# Design review: a minibinder against a Clp protease subunit

The starting design was a 70-residue minibinder with two strands and two helices, modelled against the ATP-dependent Clp protease proteolytic subunit from the Patescibacteria group. All structures and binding outcomes here come from computation, not experiment.

Target sequence: MPKVKKQKRKNKVISSTKKRQTVSLMSDYFILFSGVIDKEPAERLLSAMNNAGKNGVGRIVIFFSSFGGSIYHGFQLATIIQNSKIPIVIHATNHIDSIANVVYLSAKQRSAESHAKFYLHGASTTGSFNERELKDALSATQTNNSRIAYFISENTNLPLTKVKSLMEEGVTISAQDALKYGIANEVIHKQIPNGVLREDIIYID

Starting binder: GRYTEYPIPFVSPGGEILTNEQRLELARSILREQAADPAQEDRFRALLAQAREMIARGIYFYVYVRIEDN

Folding the sequences together gives this model.
Amino acid sequence: MPKVKKQKRKNKVISSTKKRQTVSLMSDYFILFSGVIDKEPAERLLSAMNNAGKNGVGRIVIFFSSFGGSIYHGFQLATIIQNSKIPIVIHATNHIDSIANVVYLSAKQRSAESHAKFYLHGASTTGSFNERELKDALSATQTNNSRIAYFISENTNLPLTKVKSLMEEGVTISAQDALKYGIANEVIHKQIPNGVLREDIIYID
Amino acid sequence: GRYTEYPIPFVSPGGEILTNEQRLELARSILREQAADPAQEDRFRALLAQAREMIARGIYFYVYVRIEDN
């Protein structure tokens, strides 16, 4: 008599998936940034990221909001974030204005609150200028606008010409449109988990 | 690659504060399912010891599982 002895196998189709699972324990390093992109806040952020590296954390999570600031410090931060060996997630909590968009876009993993907004506008300069200084300021402003536009277009779904147009117009982009444009990868509510000690959170404002 | 994150939180989804024992048992359960291949018993024990130390120190952490995709 033939036996029906088919042992039920339960692998999830199992085994055609590579058997490589890497299992590890990871801790997050939380940074709340709500300041101006300028020398001191940038130095504090870089210091926090360096300390995260020394503590062997698995991921840096930046809750991020900013009205912008220095283009120089914005691109300095962007370079460091892009080259970080520790995974960095930037989560937009409120407004991301001006050069702060460059900092936000420098992370590969980007999320936003549903009420977050992204304001793009051209670089500006103020001061007292003689004629030669006006020409220099115009040239520098044009160069900075081009640098910002290229960075945005390379890190989003927006073509360069569209980015330049949005920047010239001065457009505020909703979180939903930011998702569509590839500015944000995800629209989701995030919070720092309950019970994380205040001493373990880095505040930069 | 694909990955899955299994939090070991301080507070349950229902809002209850977890004890260290509850956090450890959650971590043990997840690690047993994800890393407890009989051939890797030493790895399971090492990860569980690490989880125990992180819990004792009050550290927020999660079990991170990465699957190589081909």

The binder's second strand ran alongside a target strand, with backbone hydrogen bonds from binder Tyr62, Tyr64, Arg66 and Glu68 to target Met26, Ser24, Thr22 and Arg20, respectively. Binder Gln50, Met54, Phe61 and Val63 surrounded target Leu25, while binder Leu47 lay against target Val23. Binder Phe10 and Tyr60 reached the target's Pro193–Val196 loop, and binder Glu5 formed a salt bridge with target Arg59.

Every edit was made to the binder, and each trial was compared with the best design so far, the incumbent.

## Trial 1

The Phe61Glu, Tyr62Ile and Tyr64Leu variant was predicted to associate far less readily than the starting design. On the pairing strand, Phe61 had covered target Leu25 and Ser27, both tyrosines had rested on Met26, and Tyr62 had hydrogen-bonded to Asp28 and Arg59. No reliable pose emerged. Placing a charge against leucine may have been costly, but the three edits could not be separated.

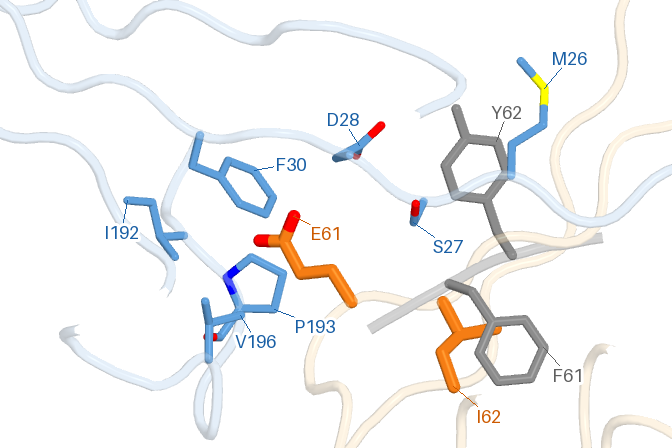
Tyr62Ile and Phe61Glu overlaid on the earlier pose near target Met26, Ser27 and Asp28, with old side chains gray, new ones orange and target residues blue. Here and below, any dashes link polar atoms that lie close in one sampled model; some don't hold up in repeat predictions, and the text doesn't count them.

## Trial 2

Binding was evaluated for Tyr64Val with Asn70Asp, which hurt it in the prediction. Tyr64 had paired with target Ser24 and leaned on Met26, whereas terminal Asn70 had no lasting contact. Valine generally suits strands, but the variant's placement was too uncertain to explain the loss.

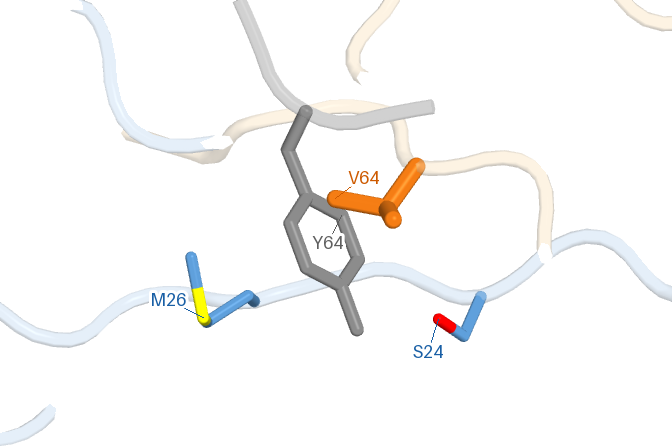
Tyr64Val beside target Ser24 and Met26.

## Trial 3

The Gln50Trp change was expected to hurt binding. Gln50, on the second helix, had touched target Leu25, and the variant had no dependable pose. With other binder side chains already gathered around that leucine, tryptophan may have been too bulky.

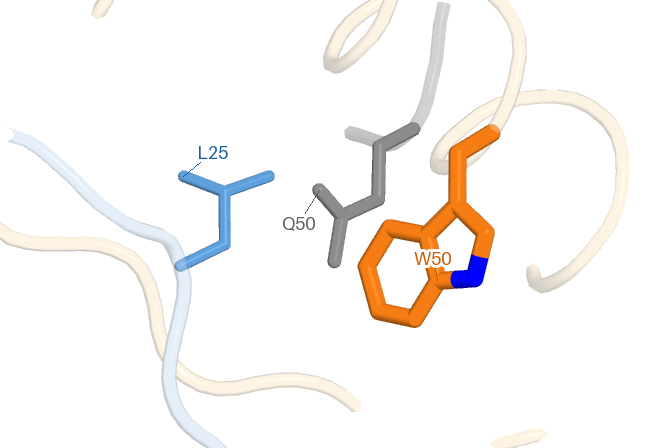
Gln50Trp overlaid on the earlier pose beside target Leu25.

## Trial 4

Together, Tyr60Leu, Tyr62Phe and Tyr64His reduced predicted affinity. Loop residue Tyr60 had contacted target Phe30, Pro193 and Val196, and the other two tyrosines had flanked Met26. Phenylalanine lacks the hydroxyl available to Tyr62 for hydrogen bonding, but without a credible pose no single edit could be blamed.

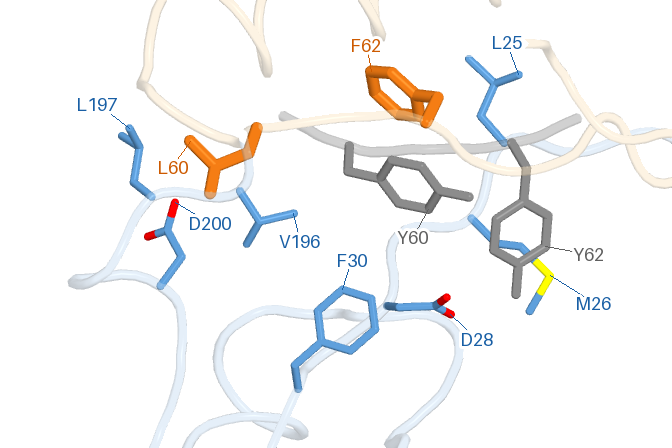
Tyr62Phe and Tyr60Leu overlaid on the earlier pose near target Met26, Asp28, Phe30 and Val196.

## Trial 5

Tyr60His with Arg66Glu was a predicted improvement, and both edits entered the incumbent. His60 kept only target Pro193 among the tyrosine's partners. Glu66 preserved the backbone bond to target Thr22, while binder Glu68 stopped packing against Arg20.

The smaller set of contacts did not explain the gain. Replacing a positive charge with a negative one may have suited the basic stretch around target Lys19 and Arg20, though Glu66 formed no salt bridge and was never tested alone.

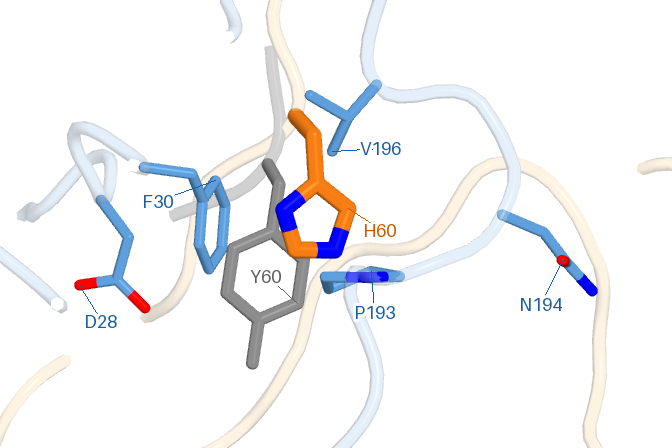
Tyr60His near target Phe30, Pro193 and Val196.

## Trial 6

The Ala35Met and Leu47Ile variant was modelled to associate about as readily as the incumbent, which stayed in place. Loop residue Ala35 had no persistent contact by this stage, and methionine reached target Val23. On the second helix, Ile47 kept leucine's contact with Val23 and added Leu25. Binder Gln34 also gained a backbone hydrogen bond to target Gln21. The extra contacts brought no clear benefit.

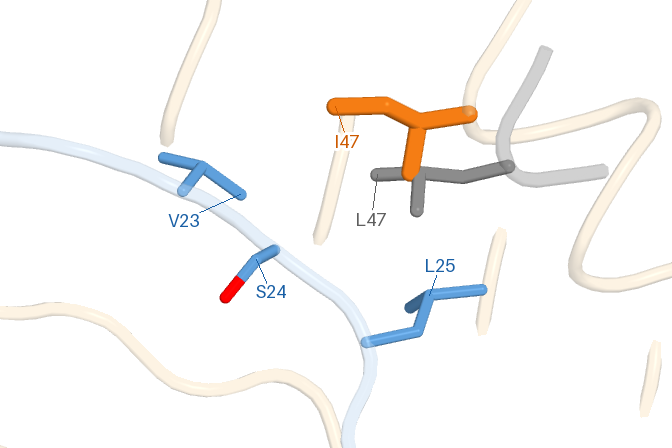
Leu47Ile beside target Val23, Ser24 and Leu25.

## Trial 7

When Phe61Tyr and Val63Ile were evaluated together, they hurt predicted binding. Both original strand residues had pressed against target Leu25, and the variant could not be placed with confidence. Each edit added only a hydroxyl or a methyl group, suggesting little spare room at one or both positions.

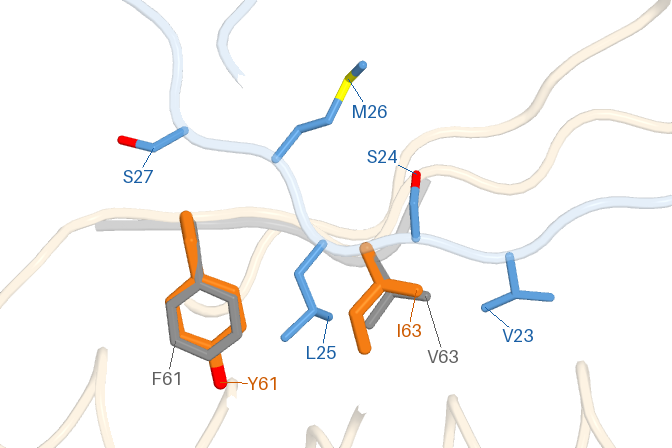
Phe61Tyr and Val63Ile overlaid on the earlier pose along target Val23 to Ser27.

## Trial 8

The combined Gln50Glu, Tyr64Val and Asn70Asp change helped predicted binding, and all three edits were carried forward. Glu50 still lay against target Leu25, and Val64 kept the Ser24 backbone bond and the Met26 contact. Position 70 went from grazing target Thr17 and Lys19 to grazing Arg20. The pose shifted, bringing binder Glu5 onto target Met26 and giving binder Gln34 a backbone bond to target Gln21.

Tyr64Val and Asn70Asp had fared worse in trial 2. Their effect therefore seemed to depend on context, whether Glu50, the edits from trial 5, or both.

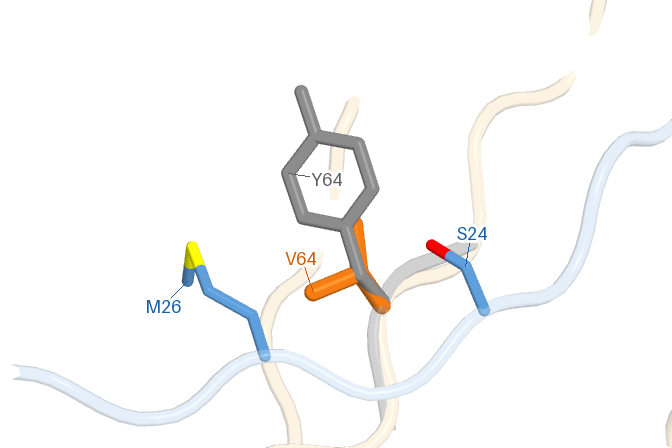
Tyr64Val beside target Ser24 and Met26, with the old binder overlaid on the new pose.

## Trial 9

The Arg2Glu, Gln40Glu and His60Tyr substitutions sharply reduced predicted affinity. Positions 2 and 40, on the first strand and a loop, had no steady contact before or after. In a shifted pose, the restored Tyr60 added target Val196 to Pro193, and binder Tyr62 regained its packing and hydrogen bond with target Asp28. These gains did not account for the decline, which could not be assigned to one edit.

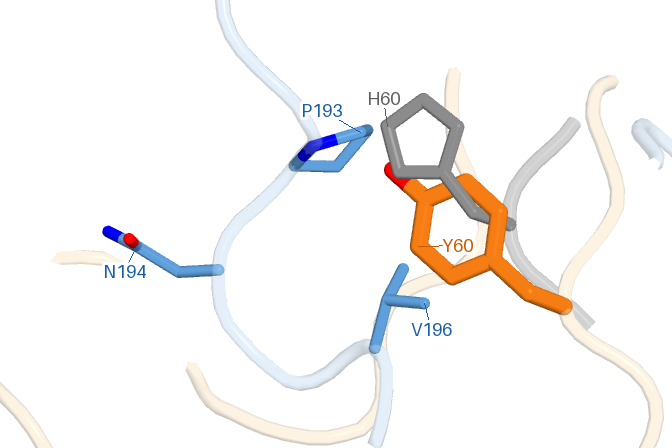
His60Tyr beside target Pro193, Asn194 and Val196.

## Trial 10

Gln22Phe with Ile30Ala was a large predicted setback. Neither first-helix residue had been in regular contact with the target, and the variant yielded no trustworthy pose. Removing isoleucine's bulk or introducing an aromatic ring may have disturbed the binder's own fold.

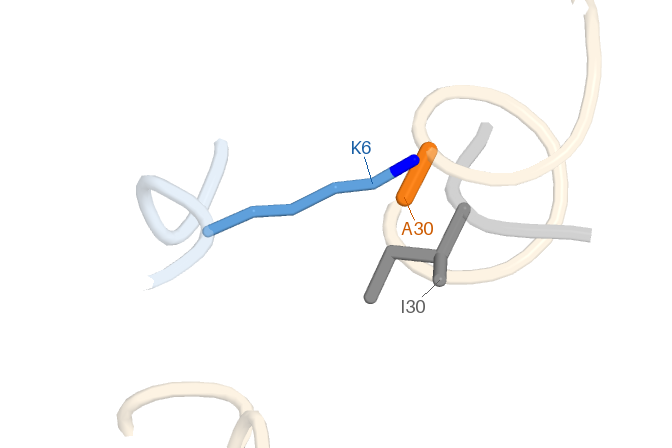
Ile30Ala overlaid on the earlier pose, with target Lys6.

## Trial 11

The Arg2Gln and Val64Thr variant was computed to associate less readily than the incumbent. Position 2 remained out of contact. Thr64 kept valine's backbone pairing and Met26 contact and added hydrogen bonds to target Ser24, while the pose shifted. Those bonds may not have repaid the cost of taking a hydroxyl out of water, though losing Arg2 could also have mattered.

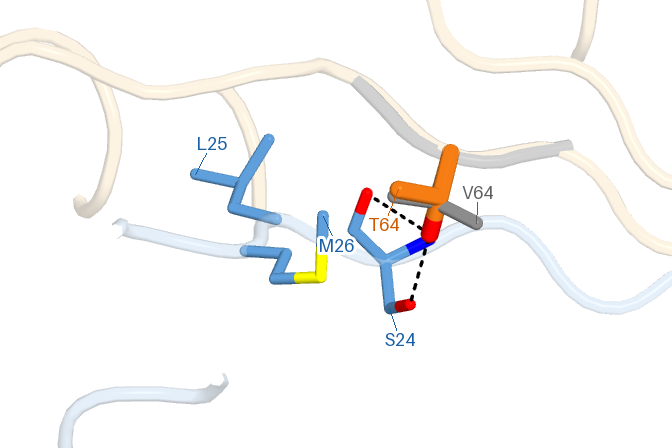
Val64Thr beside target Ser24, Leu25 and Met26, with the old binder overlaid on the new pose.

## Trial 12

Evaluated alone, Gln40Glu badly hurt predicted binding. Neither side chain held a contact with the target, and binder Glu68 actually gained a salt bridge to target Arg20, so the contacts offered no explanation. This edit may have accounted for much of the loss in trial 9, and it showed that extra negative charge was not always favored.

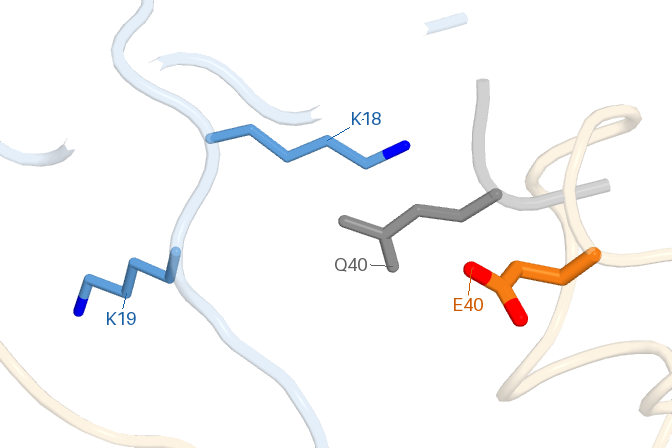
Gln40Glu with target Lys18 and Lys19.

## Trial 13

The Glu16Met and Leu18Lys change was expected to weaken binding greatly. Both loop positions stayed off the target, yet the pose moved. Any effect was probably indirect, perhaps because lysine could not replace leucine's hydrophobic packing within the binder.

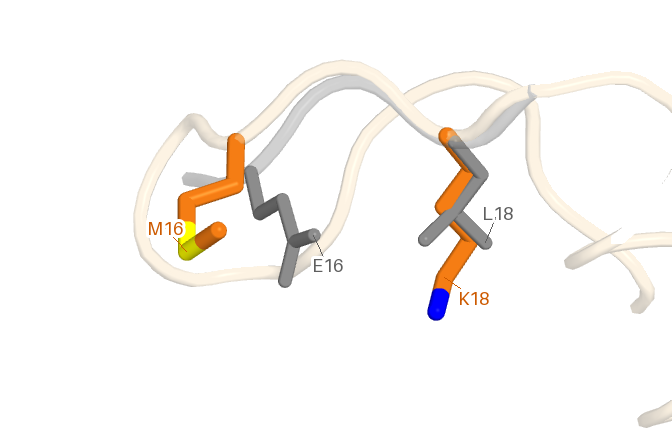
Leu18Lys and Glu16Met with the old binder overlaid on the new pose and no target residue close enough to draw.

## Trial 14

The Ile30Ser and Phe61Leu substitutions greatly reduced modelled affinity. Position 30 remained out of contact, while Leu61 kept target Leu25 but lost Ser27. As the pose shifted, binder Leu47 reached target Leu25, and binder Met54 and Ile59 reached Ser27. Binder Val63 and Val11 lost target Leu25 and Asn194, respectively.

As in trial 10, shrinking Ile30 accompanied a large loss, consistent with a structural role, though a second edit was present both times.

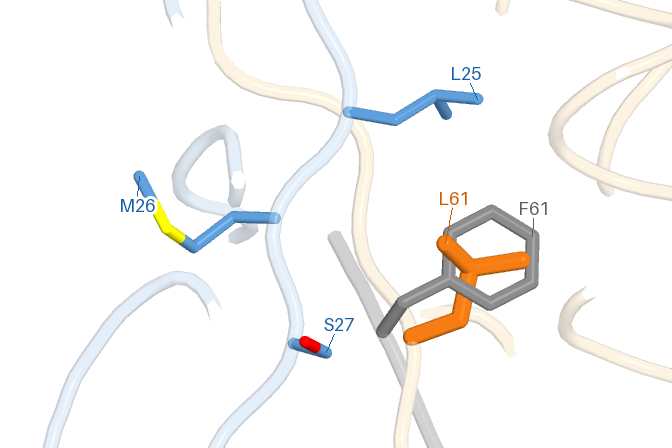
Phe61Leu beside target Leu25, Met26 and Ser27.

## Trial 15

Glu21Leu was a major predicted setback. This first-helix glutamate had no sustained target contact, and the variant had no convincing pose. The charge may have supported the helix or kept its surface polar, but the contacts did not reveal a cause.

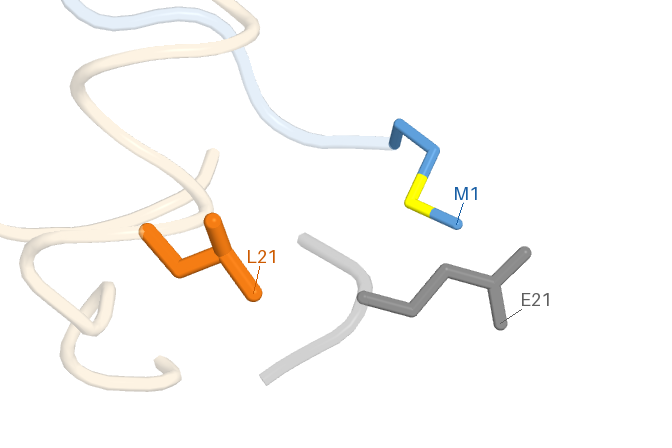
Glu21Leu overlaid on the earlier pose, with target Met1.

## Trial 16

The Phe10Leu variant was predicted to associate more readily and became the incumbent. Like phenylalanine, leucine lay against target Gly195 and Val196. Because this loop edit came alone and kept the same partners, a better fit of the smaller hydrophobic side chain was a reasonable inference.

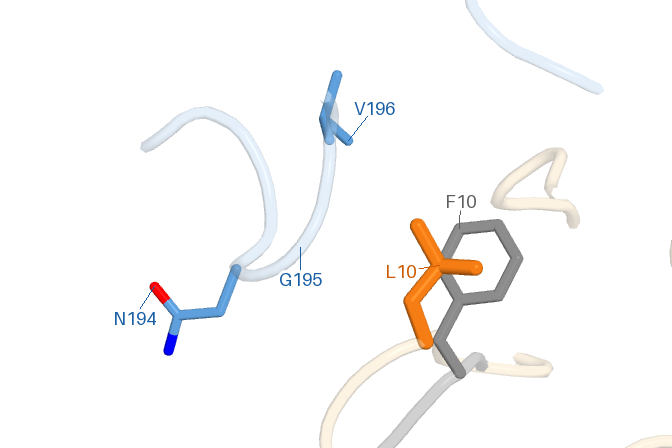
Phe10Leu beside target Asn194, Gly195 and Val196.

## The final design

The design from trial 16 was the best overall, with a confidently modelled interface and far better predicted binding than the start. It carried Phe10Leu, Gln50Glu, Tyr60His, Tyr64Val, Arg66Glu and Asn70Asp.

Final binder: GRYTEYPIPLVSPGGEILTNEQRLELARSILREQAADPAQEDRFRALLAEAREMIARGIHFYVVVEIEDD

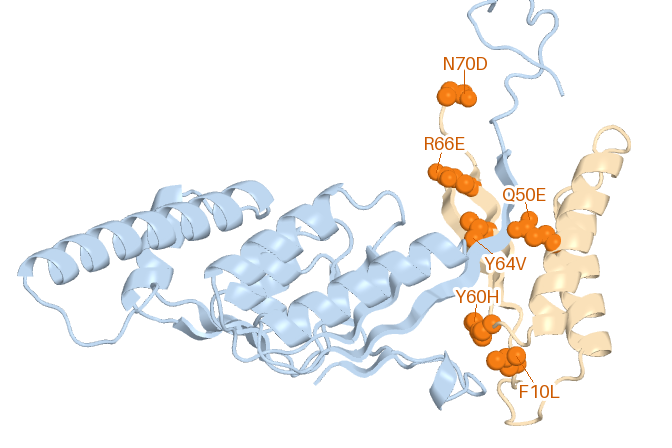
The whole final complex, with the target pale blue, the binder pale orange and side chains that differ from the start as orange spheres.

## What the target wants

The predictions favor a binder strand paired with target Arg20 to Met26 through the backbone of binder positions 62, 64, 66 and 68. Target Leu25 is best surrounded by binder Phe61, Val63, Met54 and Glu50, and target Met26 by Tyr62 and Val64. Binder Leu47 and Arg43 engage target Val23, and binder Glu5 supplies the salt bridge to target Arg59.

At the target's Pro193–Val196 loop, the predictions favor a compact hydrophobic leucine at binder position 10, the only gain traced to a single edit. His60, Glu66, Glu50, Val64 and Asp70 have support only in combination.

They argue against added bulk around target Leu25, against Glu40 and Leu21 in the binder, and less certainly against replacing binder Phe61, Ile30 or Leu18. Residues away from the interface deserve care, and added contacts alone do not signal stronger predicted binding.